Substitutions in a minibinder against a DUF1617 family protein

The target is a DUF1617 family protein from Lactobacillaceae.

Target sequence: MSKLIEFKNADLVPVGNFLAQAKLKGKASRGRTKLIKLLEDKNKEYNEDREEIRDPYFAKDDEGKSIVKDDKYVLKDETKADDLNKELIDLANENSKIEFTEYSEKFKALYEALNNYDYELSNADAVLYDLVLDQLENNFEKEGK

Starting binder sequence: MLTPRERRLAELKEFYGPILRFMLAQGDEEGYEEAVELLREKGDESLARQVVREVQADFERRQ

The predicted pose of the binder on its target:
């Protein structure tokens, strides 16, 4: 059975930043570092997908290169700006899926450490903590029972 | 306007910078080395080296 966690693309950077500052030791700390690496892999894909969505909307020169004016790309058709924005919002709200089966021991240690996390969290960090904990819990509560 | 290479560097700094700085501040040499190894697995050793150099320079300036 595959071990899988999911985050909205818009949450990849904030979740990674929360994890970097979490007070963790030993295997849990190693698991957090591995998760940051996997989040970055997905964020790279997310940025590439954003570029693929945006590029067809940009005006091109005679050589097929996107035209730059005032340090910005120019839309072929300004009446399509709302369509582009909707596609980008939809992409930001899609989930990136992280498979972690070969790192399961590290991620279990991370889950246990976060589940017992006794440090105060800002309101923003509490949301990100809950997102991470919920995803790990979905995988390890089934196994740990 | 950032070139693709500059954009990639910024992405790597965003994700790896904080954890590298945290490990240096904690004196966690093993954690630091592991994070550097993972950064190098991204395939562009030149960019990875630049991230590490900038993190180390920033850390030394703050000591």
């Amino acid at each position: 059975m595959s071990k899988l966690i999911e985050f909205k693309n818009a949450d990849l950077v904030p979740v990674g930043n929360f994890l970097a500052q979490a007070k963790l030791k030993g295997k849990a700390s190693r698991g957090r570092t591995k998760l940051i690496k996997l989040l970055e892999d997905k964020n790279k894909e997310y940025n590439e997908d954003r570029e693929e969505i945006r590029d067809p909307y940009f005006a091109k020169d005679d050589e097929g290169k996107s035209i730059v004016k005032d340090d910005k790309y120019v839309l072929k058709d300004e009446t399509k700006a709302d369509d582009l924005n909707k596609e980008l919002i939809d992409l930001a709200n899609e989930n990136s899926k992280i498979e972690f089966t070969e790192y399961s021991e590290k991620f279990k240690a991370l889950y246990e450490a976060l589940n017992n996390y006794d440090y105060e969290l800002s309101n923003a960090d509490a949301v990100l903590y809950d997102l991470v904990l919920d995803q790990l819990e979905n995988n390890f509560e089934k196994e740990g029972k | 306007m950032l070139t693709p290479r500059e954009r990639r560097l910024a992405e790597l700094k965003e994700f790896y910078g904080p954890i590298l700085r945290f490990m240096l501040a904690q004196g966690d040499e093993e954690g630091y080395e592991e994070a550097v190894e993972l950064l190098r697995e991204k395939g562009d050793e030149s960019l990875a080296r630049q991230v590490v150099r900038e993190v180390q320079a920033d850390f030394e300036r703050r000591q």

All structures and outcomes described here are computed predictions, and none has been measured.

The first step, E11Q + F15M + P18L + F22I, is predicted to impair binding severely. All four positions lie in the binder's first helix. E11 hydrogen bonds to target N47 and F15 rests against target V13, L39, E40 and N43, while P18 and F22 only graze the surface. The variant cannot be placed reliably on the target. Losing the F15 ring is a plausible cause, but the four substitutions cannot be separated.

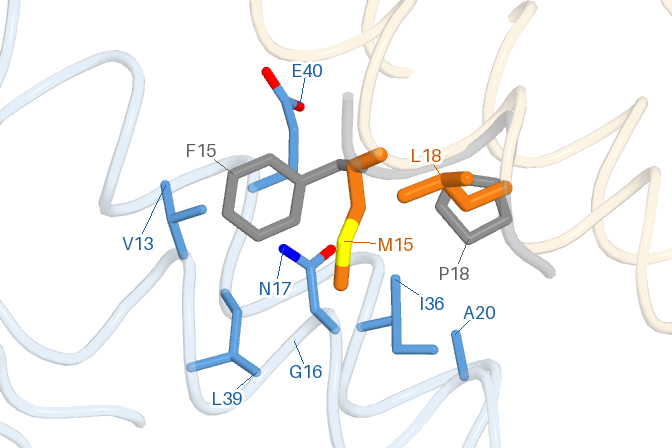
F15M and P18L laid onto the earlier pose near target V13, A20, L39 and E40, with old side chains gray, new ones orange and target residues blue. Throughout, dashed lines are the polar contacts of just the one model drawn; the discussion ignores those that don't recur across predictions.

With F15M + Y16Q + E30N + K42Y, the binder is predicted to bind far more weakly than the baseline, still the starting design. Besides replacing F15, this step removes Y16 from against target K37 and E40, and takes away the salt bridges from K42, in the second helix, to target E40 and D41. E30 has little contact to lose. No dependable complex emerges, and any of several losses could be responsible.

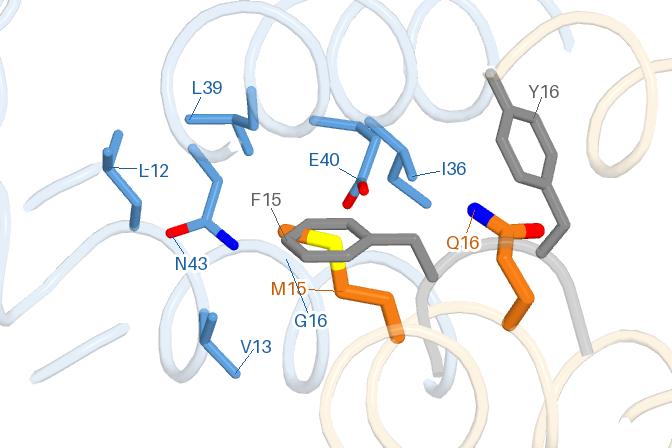
F15M and Y16Q near target V13, I36, L39 and E40.

The single substitution L12N is predicted to weaken binding greatly. L12, in the first helix, only brushes target E40, so its contacts do not explain why the binding mode becomes uncertain. The leucine may support the binder's own fold in a way that polar asparagine cannot.

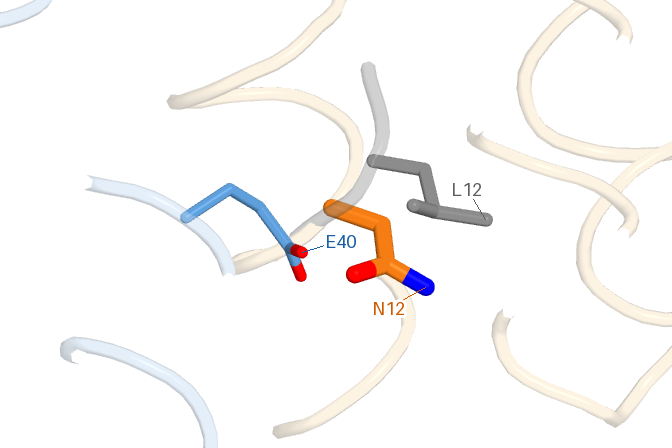
L12N beside target E40.

F15H brings a large predicted loss of binding. Phenylalanine covers target V13 and L39 along with parts of E40 and N43, whereas the histidine variant finds no convincing position. Histidine is also a flat ring, but it is smaller and more polar, which suggests that this patch needs nonpolar surface.

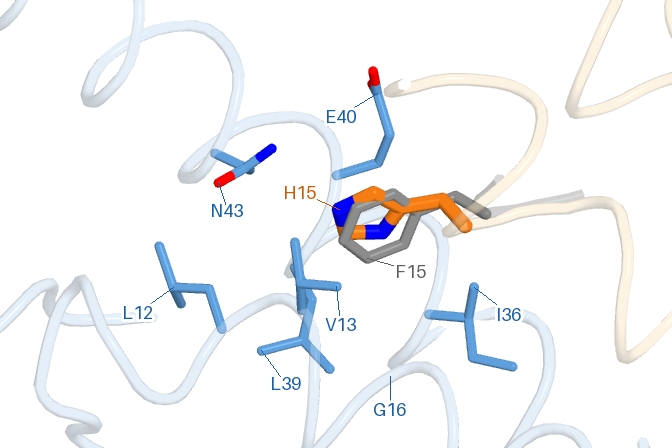
F15H among target V13, I36, L39, E40 and N43.

F22L is predicted to improve binding greatly and becomes the baseline. The phenylalanine only skims target A20, Q21, A22 and R32, but leucine settles against N17, A20 and Q21. The binder shifts, bringing its I19 against target G16 and its M23 against target A20 and R32, while its M1 leaves target V68, D71 and Y73. Removing the bulky ring probably lets the first helix lie closer to the target.

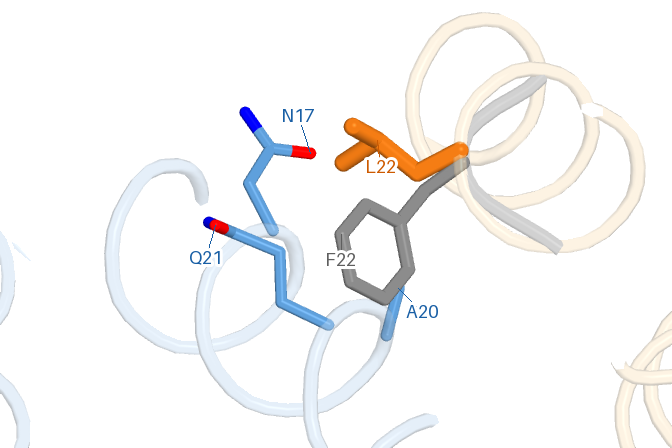
F22L near target N17, A20 and Q21, with the old binder laid onto the new pose.

Next, D28N is predicted to impair binding sharply. In the new baseline, D28, in the loop after the first helix, forms a salt bridge with target R32. Asparagine has nearly the same shape but no charge, and the variant has no well-defined pose. The negative charge therefore seems important here.

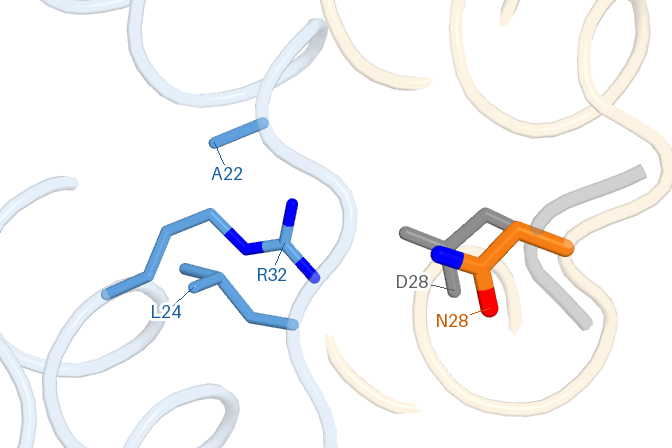
D28N laid onto the earlier pose near target A22, L24 and R32.

The E30L variant is predicted to bind much more weakly. E30, early in the second helix, lies against target K25 and hydrogen bonds to the backbone of target G26. Leucine cannot make that bond and keeps no lasting contact. The binder moves, restoring its old M1 contacts while I19 loses target G16 and L22 loses target N17 and A20. The glutamate may help hold the arrangement reached with F22L.

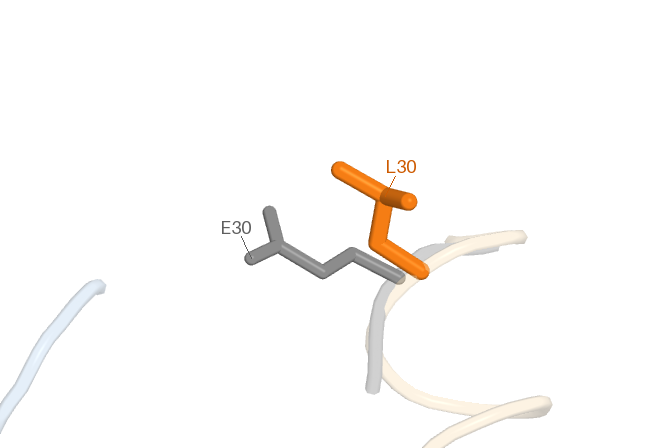
E30L with the old binder laid onto the new pose and no target residue close enough to draw.

M1N + Y16F + L22R is predicted to improve binding, and all three substitutions are carried forward. At the binder's N terminus, N1 trades a contact with target K65 for a hydrogen bond to the backbone of S66. F16, lacking the tyrosine hydroxyl, keeps target E40 and adds nonpolar I36. R22 still touches target A20 and Q21, and its long, charged side chain hydrogen bonds to Q21 and the N17 backbone and forms a salt bridge with D125. Each change could help, but none is tested alone.

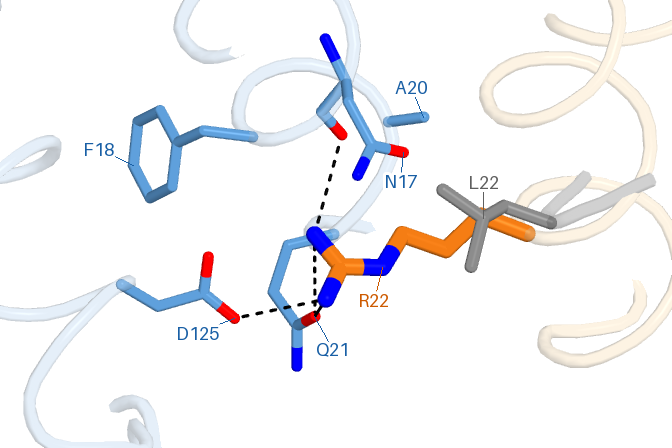
L22R among target N17, A20, Q21 and D125.

Predicted binding falls steeply with K42I. The lysine lies along target K37 and E40, hydrogen bonds to the K37 backbone and forms salt bridges with E40 and D41. Short, uncharged isoleucine hardly reaches K37 and E40. The binder also shifts, separating its F16 from target I36 and its I19 from target G16. The lysine appears to act as an anchor for the wider interface.

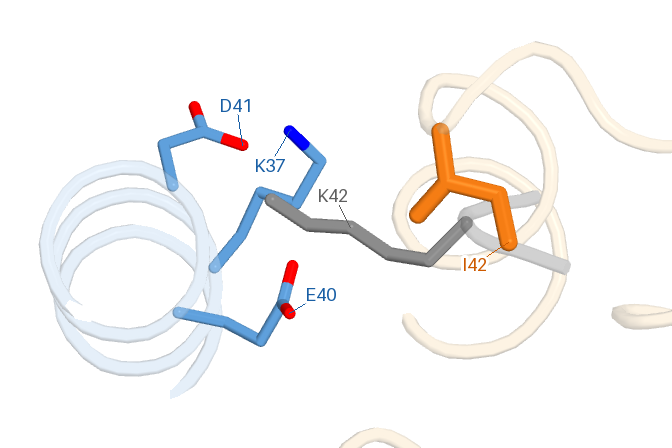
K42I opposite target K37, E40 and D41.

The step R22Y + E30A + E34R + E41A is predicted to impair binding heavily. It removes the polar contacts of R22, the bond from E30 to target G26, and the hydrogen bonds from E34 to target S29 and T33; E41 is peripheral. No reliable pose remains. Replacing second-helix acids with neutral or positive residues probably suits the region around target K25, R30 and R32 poorly, although the tyrosine may also contribute.

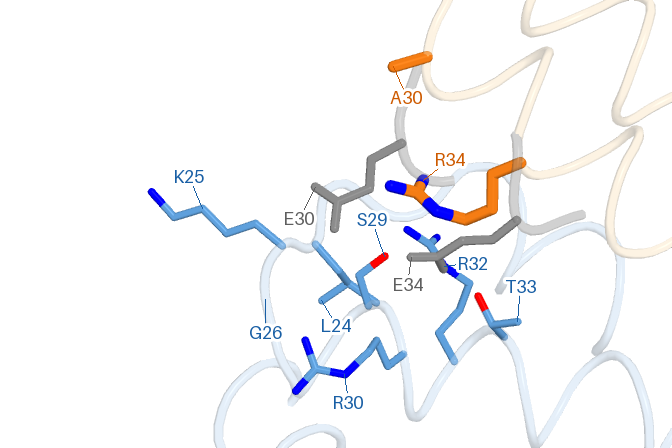
E34R and E30A near target K25, G26, S29, R30 and T33.

E14I + D28E + K42R is predicted to bind far more weakly, even though two of the substitutions preserve charge. I14 gains only faint contact with target V13 and N43. E28 pairs with target K23, giving up the R32 salt bridge and the L24 backbone hydrogen bond made by aspartate. R42 still pairs with target E40 and D41 but loses K37. Side-chain length and shape may thus matter as well as charge.

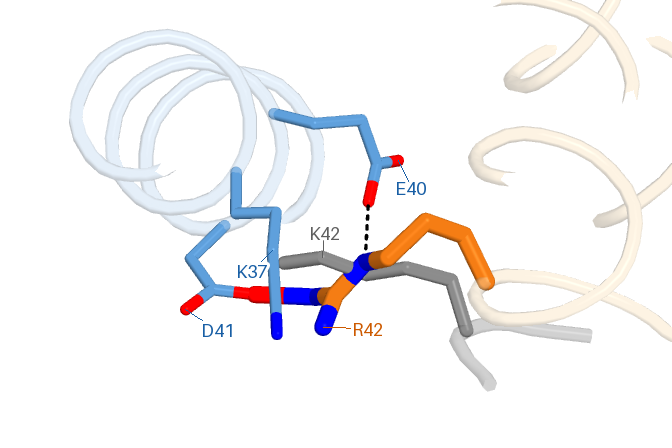
K42R opposite target K37, E40 and D41.

With K13A + G17T + Q26N + E34D, the binder is predicted to bind more tightly, and this variant becomes the baseline. Positions 13 and 17 make no steady target contact before or after. At the end of the first helix, N26 hydrogen bonds to both the side chain and backbone of target Q21, which the longer glutamine only grazed. D34 gives up the hydrogen bonds to target S29 and T33 but still touches T33. Elsewhere, binder E30 gains a salt bridge with target R30, and binder E11 loses its hydrogen bond to target N47 but escapes the like charge of E40. The gain belongs to the set as a whole.

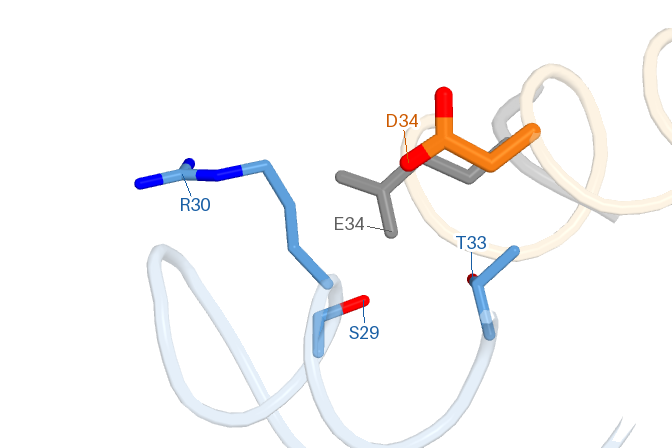
E34D near target S29, R30 and T33.

A large predicted loss of binding follows L38Q + K42H + L47E. L38, in the second helix, lies against target I36 and K37, and glutamine makes that spot polar. Histidine is shorter than K42 and mostly uncharged, so it is unlikely to keep the same salt bridges. L47, in the third helix, has no regular target contact, though a charge there could disturb the fold. The variant's placement is too uncertain to show new contacts.

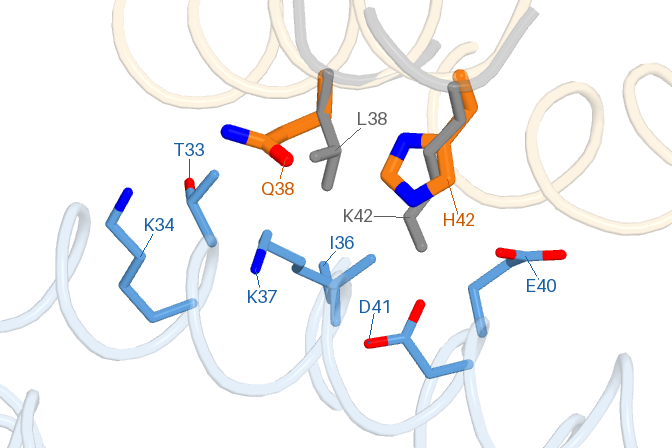
K42H and L38Q laid onto the earlier pose near target I36, K37, E40 and D41.

L12T + R22K + E30K + G31F is predicted to weaken binding substantially. T12 exchanges a contact with target E40 for a hydrogen bond to K44, K22 hydrogen bonds to target N17, and F31 reaches target A20, R32 and I36. However, reversing the charge at position 30 removes the links to target G26 and R30. Binder R8 also loses its salt bridge with target E40, and binder F16 leaves target I36. The new contacts apparently fail to repay these losses.

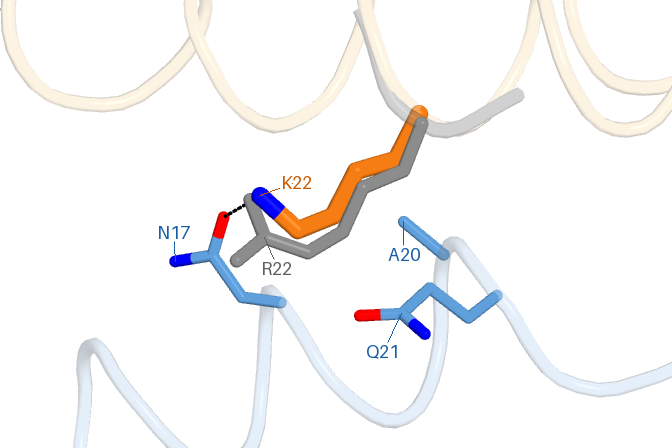
R22K beside target N17, A20 and Q21.

The binder carrying E11K + E30D + G31D is predicted to bind much more weakly. K11 still touches target N47 but sits near the like charge of R50. D31 adds a hydrogen bond to target S29 and a salt bridge with R32, while the shortened D30 scarcely reaches target R30 and loses G26. Binder N26 also loses its bond to the side chain of target Q21. An extra salt bridge, it seems, need not help when established contacts are displaced.

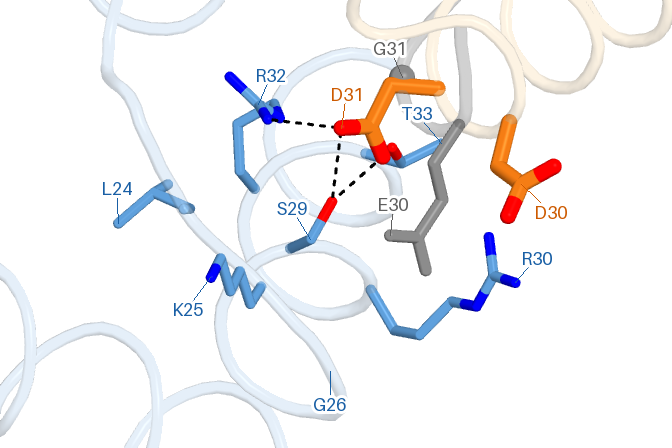
G31D and E30D near target G26, S29, R30 and R32.

I19M is predicted to leave binding essentially unchanged, so the baseline keeps isoleucine. Methionine preserves the contacts with target G16, A20 and I36 and adds N17. This patch appears to accept either nonpolar side chain.

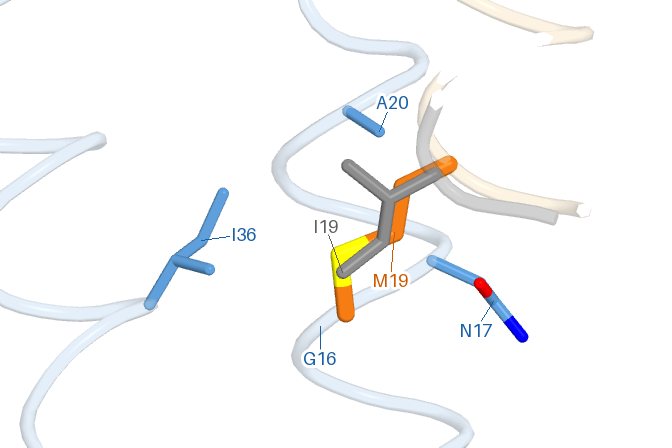
I19M against target G16, N17, A20 and I36.

E11M + G31K + D34E + L38E is predicted to impair binding severely. The baseline touches target N47 through E11, T33 through D34, and I36 and K37 through L38, but the variant has no trustworthy pose. Earlier baselines carried E34, so more likely causes are a lysine near target R32 and a charge beside nonpolar target I36.

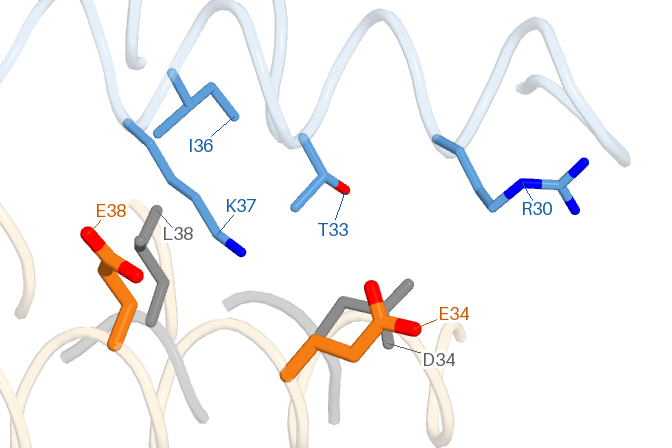
L38E and D34E near target R30, T33, I36 and K37.

For E11Q + F15L + F16Y + L38W, predicted binding is again far weaker. Besides neutralizing E11 beside target N47, the step shrinks F15, restores a hydroxyl near target I36, and puts a bulky ring where L38 meets target I36 and K37. No clear binding mode is found. Nonpolar character alone may be insufficient without the right shape, though no single substitution can be blamed.

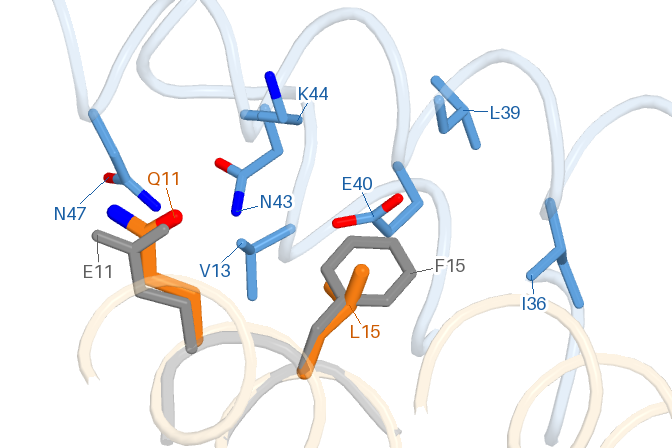
F15L and E11Q laid onto the earlier pose near target V13, L39, E40, N43 and N47.

R22S has little predicted effect on binding and is not carried forward. In this baseline, R22 lies against target N17 and A20; serine keeps only A20, and binder N26 loses its bond to the side chain of target Q21. Arginine therefore seems dispensable here, consistent with the idea that F22L helps mainly by removing a ring.

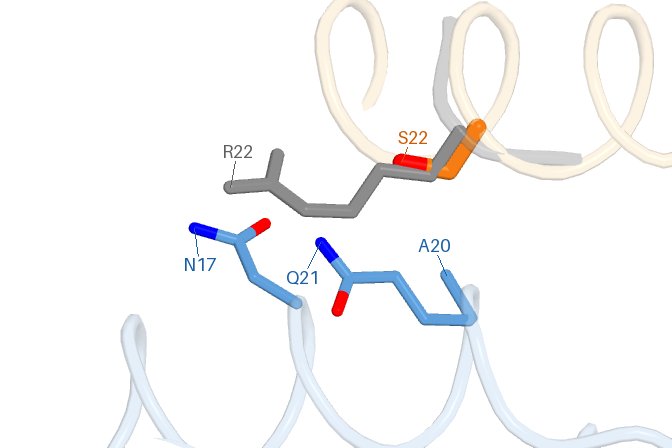
R22S beside target N17, A20 and Q21.

The best design combines M1N, K13A, Y16F, G17T, F22R, Q26N and E34D, and is predicted to bind far more tightly than the starting binder.

Final binder sequence: NLTPRERRLAELAEFFTPILRRMLANGDEEGYEDAVELLREKGDESLARQVVREVQADFERRQ

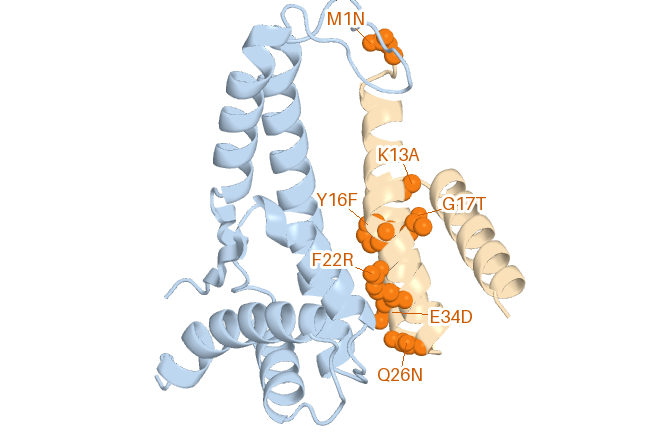
The final complex, with the target pale blue, the binder pale orange and side chains that differ from the start as orange spheres.

Against this target, the predictions favor a nonpolar center with well-placed charges around it. Binder F15 covers target V13 and L39, F16 and L38 meet target I36, and isoleucine or methionine at position 19 covers target G16 and A20, with binder M23 alongside. Position 22 accommodates leucine, arginine or serine, and N26 offers hydrogen bonds to target Q21. On one side, binder D28 and E30 pair with target R32 and R30. On the other, binder K42 pairs with target E40 and D41, and binder R8 with E40.

The clearest things to avoid are polar replacements for L12 or F15, phenylalanine at position 22, and loss of the charged side chains at 28, 30 and 42. Evidence from combined substitutions, which is less certain, also favors keeping the lengths of those three side chains and retaining leucine at position 38.